Notes on a helical minibinder against a TIGR02444 family protein

The site considered here, on a TIGR02444 family protein from Alkalimonas, poses a mixed chemical problem. Much of it is greasy, built from leucine, isoleucine, valine and alanine on helices, but glutamines are scattered through it and a lysine sits among them. A binder must cover the greasy parts with side chains of suitable size, and still offer something polar or charged where the target does. Every structure and every outcome in these notes was computed by a model; none was measured at the bench.

Target sequence: MAKLPSAEQFWQFCLQCYPGMQQPLLSLQDELGANINLLLLLLYAEQQHWHWSVAEIAQLHQAVLPANQQVTLPIRQLRRQLSTEPTIKAALLKAELAAEQLEQQALLAACPKSAQSRSADLVGCYLQLLAPQTGRWQHILFDLRQSQPR
Starting binder, 93 residues: RRFRFFGRFSRRDLRRLERIIEAFARRNPDRPRSARRILRTLRRILRRIRKRRVSVVSGIVIRTIAELLLAVSPSPEERRRMVAALAAVFGRR

In silico complex, binder last:
Amino acid sequence: MAKLPSAEQFWQFCLQCYPGMQQPLLSLQDELGANINLLLLLLYAEQQHWHWSVAEIAQLHQAVLPANQQVTLPIRQLRRQLSTEPTIKAALLKAELAAEQLEQQALLAACPKSAQSRSADLVGCYLQLLAPQTGRWQHILFDLRQSQPR
Amino acid sequence: RRFRFFGRFSRRDLRRLERIIEAFARRNPDRPRSARRILRTLRRILRRIRKRRVSVVSGIVIRTIAELLLAVSPSPEERRRMVAALAAVFGRR
Repeated sequence: MAKLPSAEQFWQFCLQCYPGMQQPLLSLQDELGANINLLLLLLYAEQQHWHWSVAEIAQLHQAVLPANQQVTLPIRQLRRQLSTEPTIKAALLKAELAAEQLEQQALLAACPKSAQSRSADLVGCYLQLLAPQTGRWQHILFDLRQSQPR
Repeated sequence: RRFRFFGRFSRRDLRRLERIIEAFARRNPDRPRSARRILRTLRRILRRIRKRRVSVVSGIVIRTIAELLLAVSPSPEERRRMVAALAAVFGRR
């Protein structure tokens, strides 16, 4: 029986995966508007053999948008624009980390219960949802899969 | 390590924080461009959170806003004023 991750389990997974997967994750964010915290949650769910429908993935995307658009992105923009002031940069980096935690809280609160499935390409479903007319993301997804830790 | 915010913050607390930002801006009309941009962004964030009619805001976000306000304070005197104002709304930890 599949179980939802605790905040600590999800956080540990993200800490282990993100350093090696950073470049393709950032490419998906920058090119398709994918949310990195949702990408990481979908990767976690794939390892657990969960199946989530396209509608459920769309709901997760909608659940993270307010925190991302209204908190994370404005703070990140400030950090990038003000990067030459060390004390302010440090405070903005701390603020951005807090906004990422808010995004994760929003996602975990919106997680559907799942049953195991035989196969799940949840990340592919999400990327197809974001960019239904193009397959440009397919090579980035291949790179992401190659960078995923064992 | 710094104090952690625990608990929930009301819409009234958010309005009081907005008033702190406004008072800071009035006292420092010649503030640097960086401070001006940070204050504008913080006011926008707080306004959007308040308008969503969500009764709960994460203490992590409020703590981060408070630290940004302290970071843009231009003098020890302004920093002391900001600490006192924040303490009056959010209390000591």

The starting binder met the target through its second and third helices. On helix 2, I38, T41 and I45 lay against target residues L78, L82, I88, P74, V71 and I75, while S34 and R37 hydrogen-bonded to target E85 and Q81. On helix 3, L68 covered target A91 and L92, T64 met A95, I60 met A98, and E67 formed a salt bridge with K94. In the loop between the helices, R52 rested on target P66. This was the first working design, and each round below is compared with the working design of its moment.

Round 1. Here is the call for V61Y with L68F, both on helix 3: predicted binding is far down. The working design stayed as it was. V61 had made only slight contact with target L102, and L68 had covered A91 and L92. With both mutations the model could not settle on a placement for the binder. Two bulky aromatic rings may have been too large for the space, though the pair cannot say which mattered more.

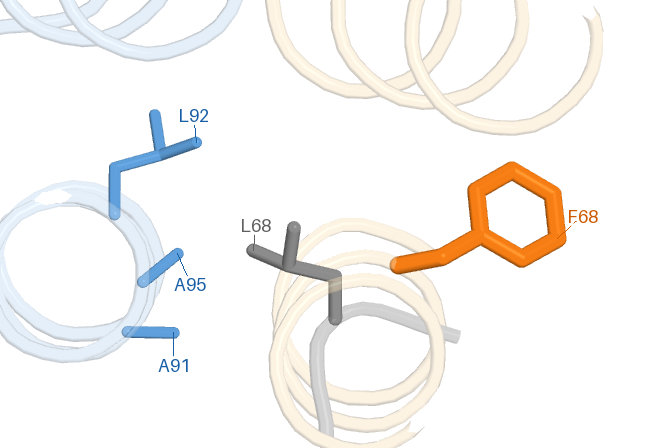
Close-up of L68F, with the old side chain in gray, the new one in orange and target residues A91, L92 and A95 in blue; the variant is laid onto the earlier design's pose. Dashes in these pictures mark polar contacts in a single prediction; the text follows the consensus of the predictions, so the two can differ.

Round 2. Here I45V, on helix 2, is examined. Predicted binding to the target is greatly diminished by it, and isoleucine was kept. I45 had rested against target V71 and I75; with valine, no placement was trustworthy. Valine is one carbon shorter, so some greasy contact may have been lost, but so small a trim hardly accounts for so large a drop.

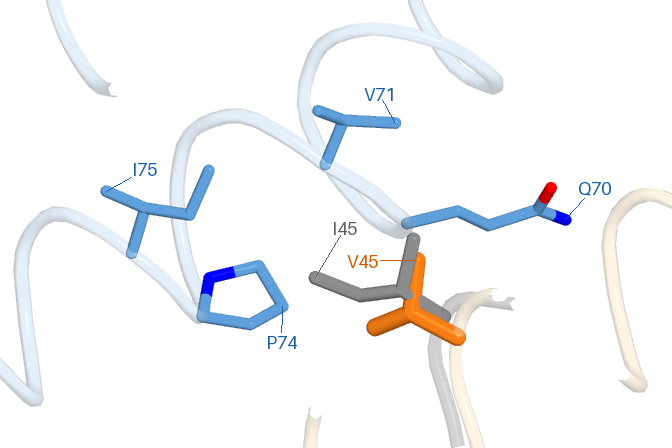
Close-up of I45V, laid onto the earlier design's pose, with target residues Q70, V71, P74 and I75.

Round 3. Entry for D30G, in a loop; relative to the working design, predicted binding persists about unchanged. The mutation was not carried forward. Neither the aspartate nor the glycine held any lasting contact with the target, which fits the flat result: a charge removed away from the interface had little there to disturb.

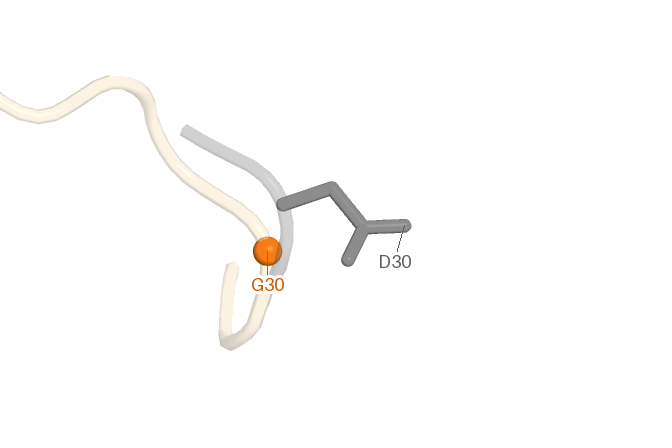
Close-up of D30G, where no target residue is close enough to be drawn.

Round 4. If this binder is edited by V72Y, on helix 3, it is expected to bind the target far less strongly. Valine stayed. V72 had only brushed target I88, and the tyrosine variant gave no reliable pose. A light contact does not mean there is spare room: tyrosine is much larger and carries a polar hydroxyl, which may suit poorly beside an isoleucine.

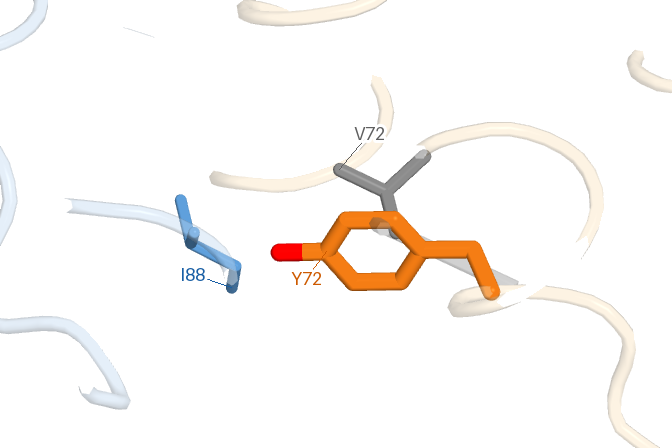
Close-up of V72Y, with target residue I88.

Round 5. I38L on helix 2 together with I60V on helix 3 makes predicted binding far weaker, so both isoleucines remained. I38 had covered target L78, L82 and I88, and I60 had lain on A98. In the variant neither contact could be assigned with confidence. All four side chains involved are greasy and similar in size, so the contacts do not explain the scale of the loss, nor which mutation caused it.

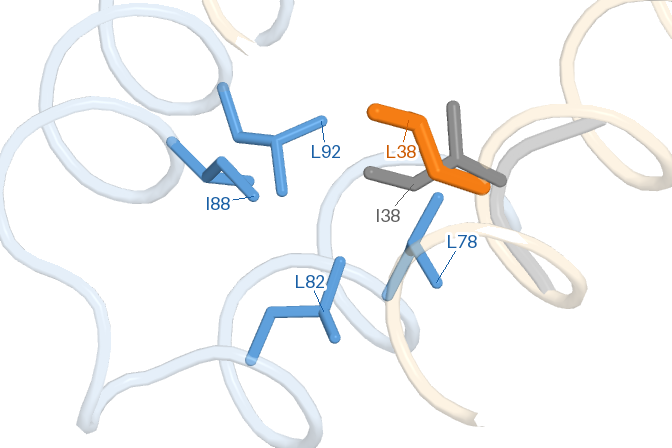
Close-up of I38L, with target residues L78, L82, I88 and L92.

Round 6. If the binder undergoes R2E, in a loop near the start of the chain, and A71F, on helix 3, its complex with the target is predicted to form far less readily. Neither was kept. R2 had no lasting target contact, while A71 lightly touched I88 and A91; the variant had no dependable pose. Phenylalanine is far bulkier than alanine and may not have fitted there, but the charge reversal at position 2 was never tested apart from it.

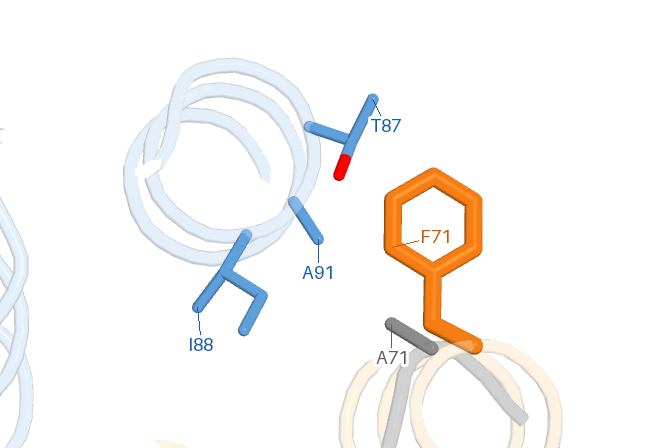
Close-up of A71F, with target residues T87, I88 and A91.

Round 7. Here is the call for I60S, on helix 3, with R92E, in a loop near the end of the chain: predicted binding is far down. The working design was still the starting binder. I60 had rested on target A98, whereas R92 had touched nothing steadily. The new pose was too uncertain to read. Serine is smaller and more polar than isoleucine, so lost greasy contact is a plausible cause, with R92E as an unresolved partner.

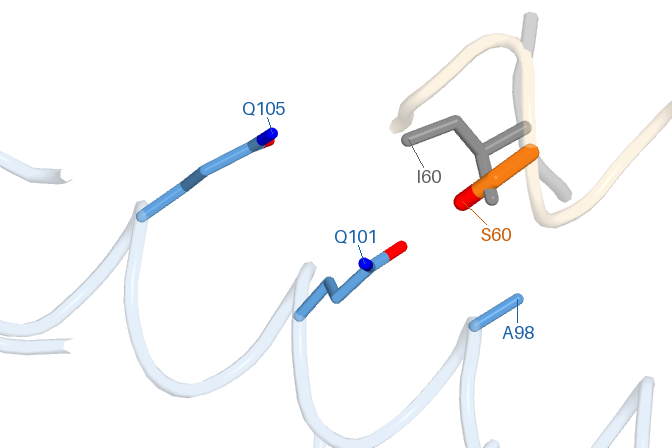
Close-up of I60S, laid onto the earlier design's pose, with target residues A98, Q101 and Q105.

Round 8. Here V57A, near the start of helix 3, is examined. Predicted binding to the target is enhanced by it, and A57 entered the working design. V57 had no lasting target contact; A57 lightly touched L102 and Q105, and V61 now lay against V71. The mutation was made alone, so the gain is its own. The smaller side chain may have allowed a closer approach.

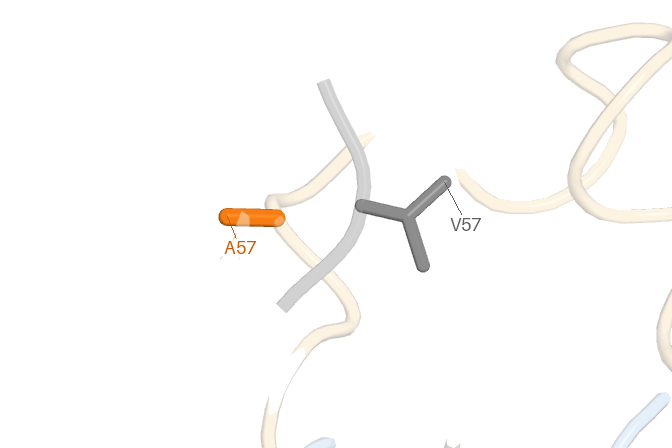
Close-up of V57A, with the old binder laid onto the new pose and no target residue close enough to be drawn.

Round 9. Entry for R37L, on helix 2; relative to the working design, predicted binding holds about level. Arginine was retained. R37 had hydrogen-bonded to target Q81, while L37 lightly touched L78, Q81 and L82, and V54 came to rest on V71. Perhaps the greasy contacts made up for the lost polar one, since this spot offers the binder both a glutamine and leucines.

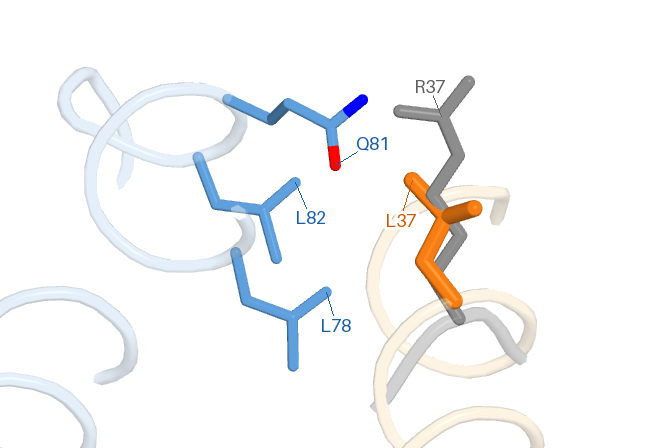
Close-up of R37L, with target residues L78, Q81 and L82.

Round 10. If this binder is edited by S34M on helix 2 and E67G on helix 3, it is predicted to bind the target far less strongly. Both original residues stayed. S34 had rested on target L82 and hydrogen-bonded to E85; E67 had been lightly in touch with K94. No believable pose survived the change. Methionine cannot replace serine's hydroxyl, and glycine removes a negative charge near a lysine, so either loss might contribute.

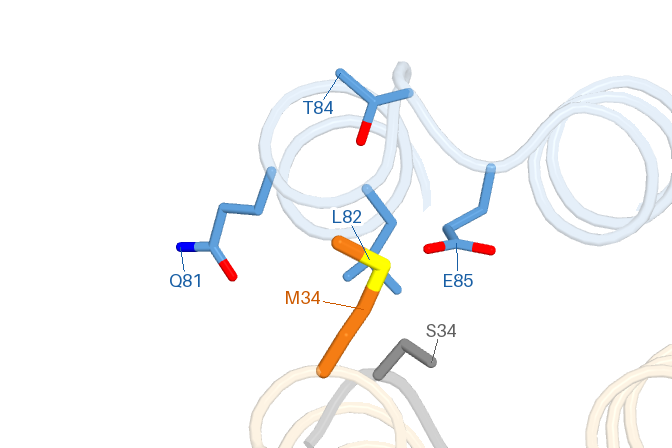
Close-up of S34M, with target residues Q81, L82, T84 and E85.

Round 11. A57P with L68Y, both on helix 3, makes predicted binding far weaker, and the working design kept A57 and L68. A57 had lightly met target L102 and Q105, and L68 had covered A91 and L92. The model found no convincing placement for the variant. Tyrosine brings a ring and a hydroxyl to a greasy patch, which may count against it, but the proline's share is unknown.

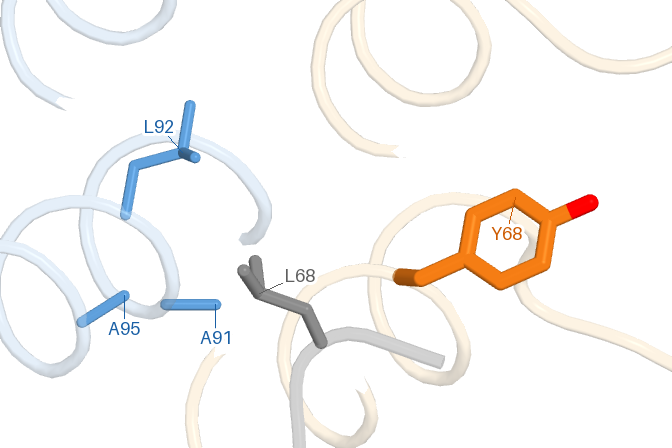
Close-up of L68Y, laid onto the earlier design's pose, with target residues A91, L92 and A95.

Round 12. If the binder undergoes R1Q, at the very start of the chain, and L68I, on helix 3, its complex with the target is expected to form far less readily. Neither was adopted. R1 had no steady partner on the target; L68 again lay on A91 and L92. The variant's pose could not be trusted. Isoleucine is as greasy as leucine and the same size, differing only in where it branches, so the contacts leave the large drop unexplained.

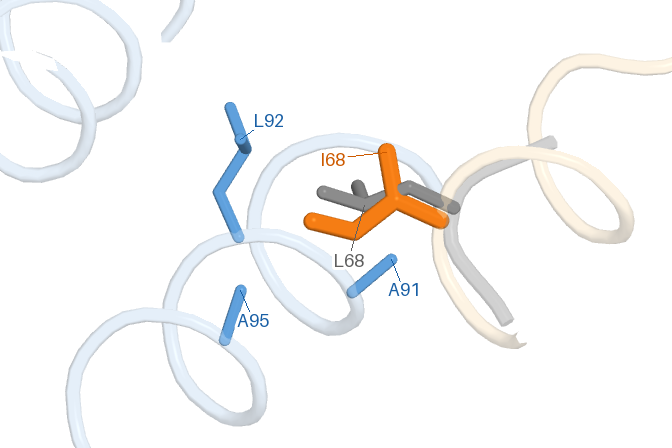
Close-up of L68I, laid onto the earlier design's pose, with target residues A91, L92 and A95.

Round 13. Here is the call for R52F, in the loop between helices 2 and 3, with I60N, on helix 3: predicted binding is up. Both were carried forward. R52 had lost its steady contact by this stage, whereas F52 lay against target P66, A67, V71 and L102. N60 only lightly touched A98 and Q101, where I60 had rested on A98. A57 gained firmer contact with L102 and Q105, while V56 gave up L102 and A106. A greasy aromatic ring plausibly suits the patch around position 52, though the pair was not separated.

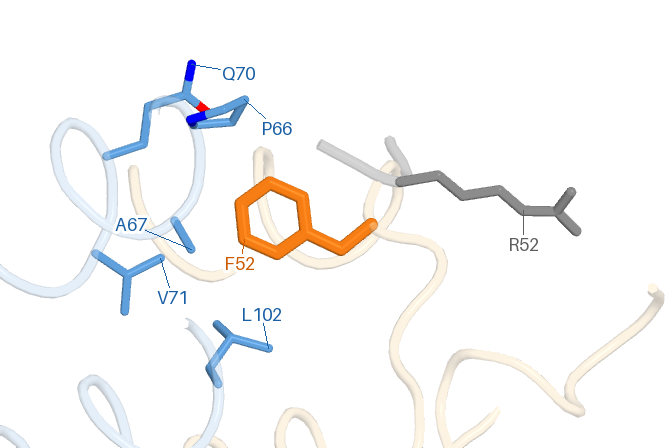
Close-up of R52F, with the old binder laid onto the new pose and target residues P66, A67, Q70, V71 and L102.

Round 14. Here I45V, on helix 2, is examined again, now with S58V on helix 3. Predicted binding to the target is enhanced by the pair, and both entered the working design. V45 kept V71 but gave up I75, and position 58 touched L102 only lightly before and after. Elsewhere, R37 reached L82, S55 hydrogen-bonded to Q105 and A71 met I88, while V54 let go of Q105. The same I45V had looked far worse alone in the starting binder, so its effect may depend on its surroundings or on S58V; the contacts do not decide.

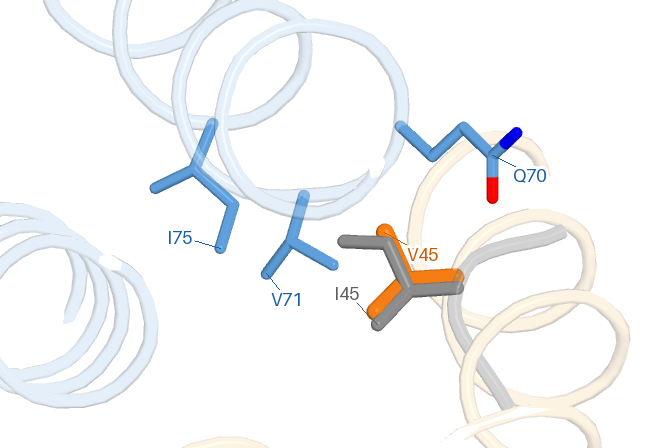
Close-up of I45V, with target residues Q70, V71 and I75.

Round 15. Entry for V61I with E67W, both on helix 3; relative to the working design, predicted binding deteriorates. V61 and E67 were kept. I61 held target A98 and L102 and added A99, but W67 had no steady contact where E67 had formed a salt bridge with K94. R37 also lost its hydrogen bond to Q81, though N60 gained one to Q101. Losing a negative charge opposite a lysine is a likely contributor, but the two mutations were not tested apart.

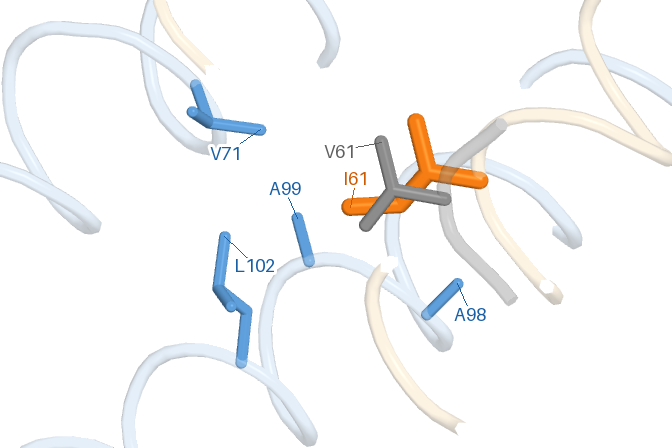
Close-up of V61I, with target residues V71, A98, A99 and L102.

Round 16. If this binder is edited by R1L, at the start of the chain, and L68F, on helix 3, it is predicted to bind the target far less strongly. The working design was left alone. Position 1 had no steady target contact before or after. L68 had covered A91 and L92, but F68 lay on V71 instead, in a different overall pose. The larger ring may not fit where leucine did, with R1L again an untested partner.

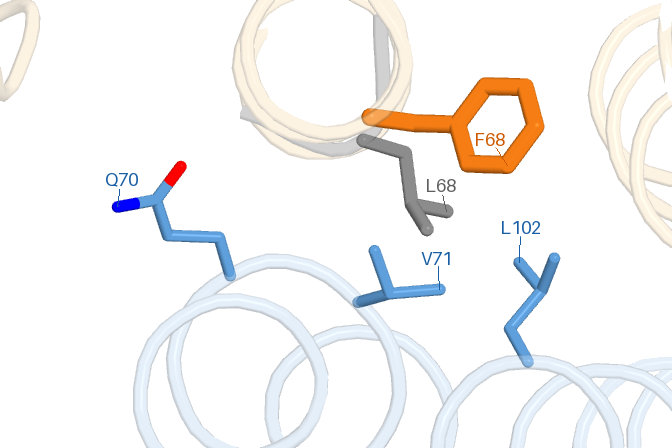
Close-up of L68F, with the old binder laid onto the new pose and target residues Q70, V71 and L102.

The best design overall was therefore the one from round 14, carrying I45V, R52F, V57A, S58V and I60N. It was predicted to bind far better than the starting binder, with a confidently modelled interface.

Final binder sequence: RRFRFFGRFSRRDLRRLERIIEAFARRNPDRPRSARRILRTLRRVLRRIRKFRVSVAVGNVIRTIAELLLAVSPSPEERRRMVAALAAVFGRR

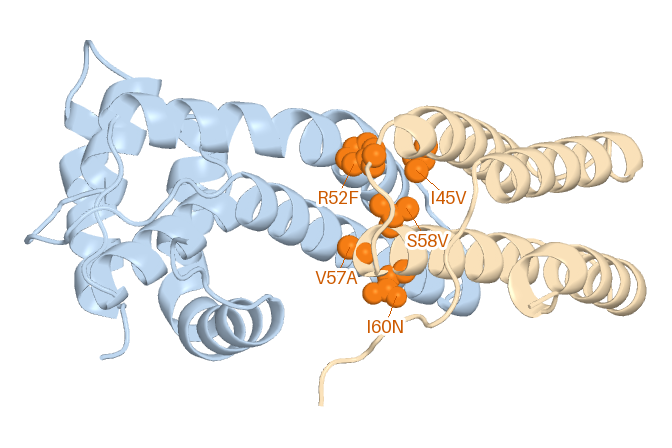
The whole final complex, with the target in pale blue, the binder in pale orange and the side chains that differ from the start as orange spheres.

What does this target want from a binder? The predictions favor greasy side chains of fitted size on two helices, with a few polar or charged partners. Position 68 is the clearest case: leucine covers target A91 and L92, and phenylalanine, tyrosine and isoleucine all fared far worse, though always beside a second mutation. At 38, isoleucine over L78 and L82 is the safer choice, on the evidence of one paired trial. At 45, valine or isoleucine can face V71, depending on the rest of the design.

Small residues look best at 57 and 71, and valine at 72, where tyrosine alone was costly. Valine also served at 61, against A98 and L102. An aromatic at 52 appears to suit P66, A67, V71 and L102. Position 60 is less settled: asparagine came in with a favorable pair, while serine and valine sat in poor ones.

Among the polar contacts, the predictions favor glutamate at 67 facing K94, since both replacements came with losses, and serine at 34 beside L82. Position 37 accepted arginine or leucine about equally. The things to avoid are oversized rings on helix 3, the loss of the negative charge near K94, and the assumption that a mutation judged in one design will behave the same way in another.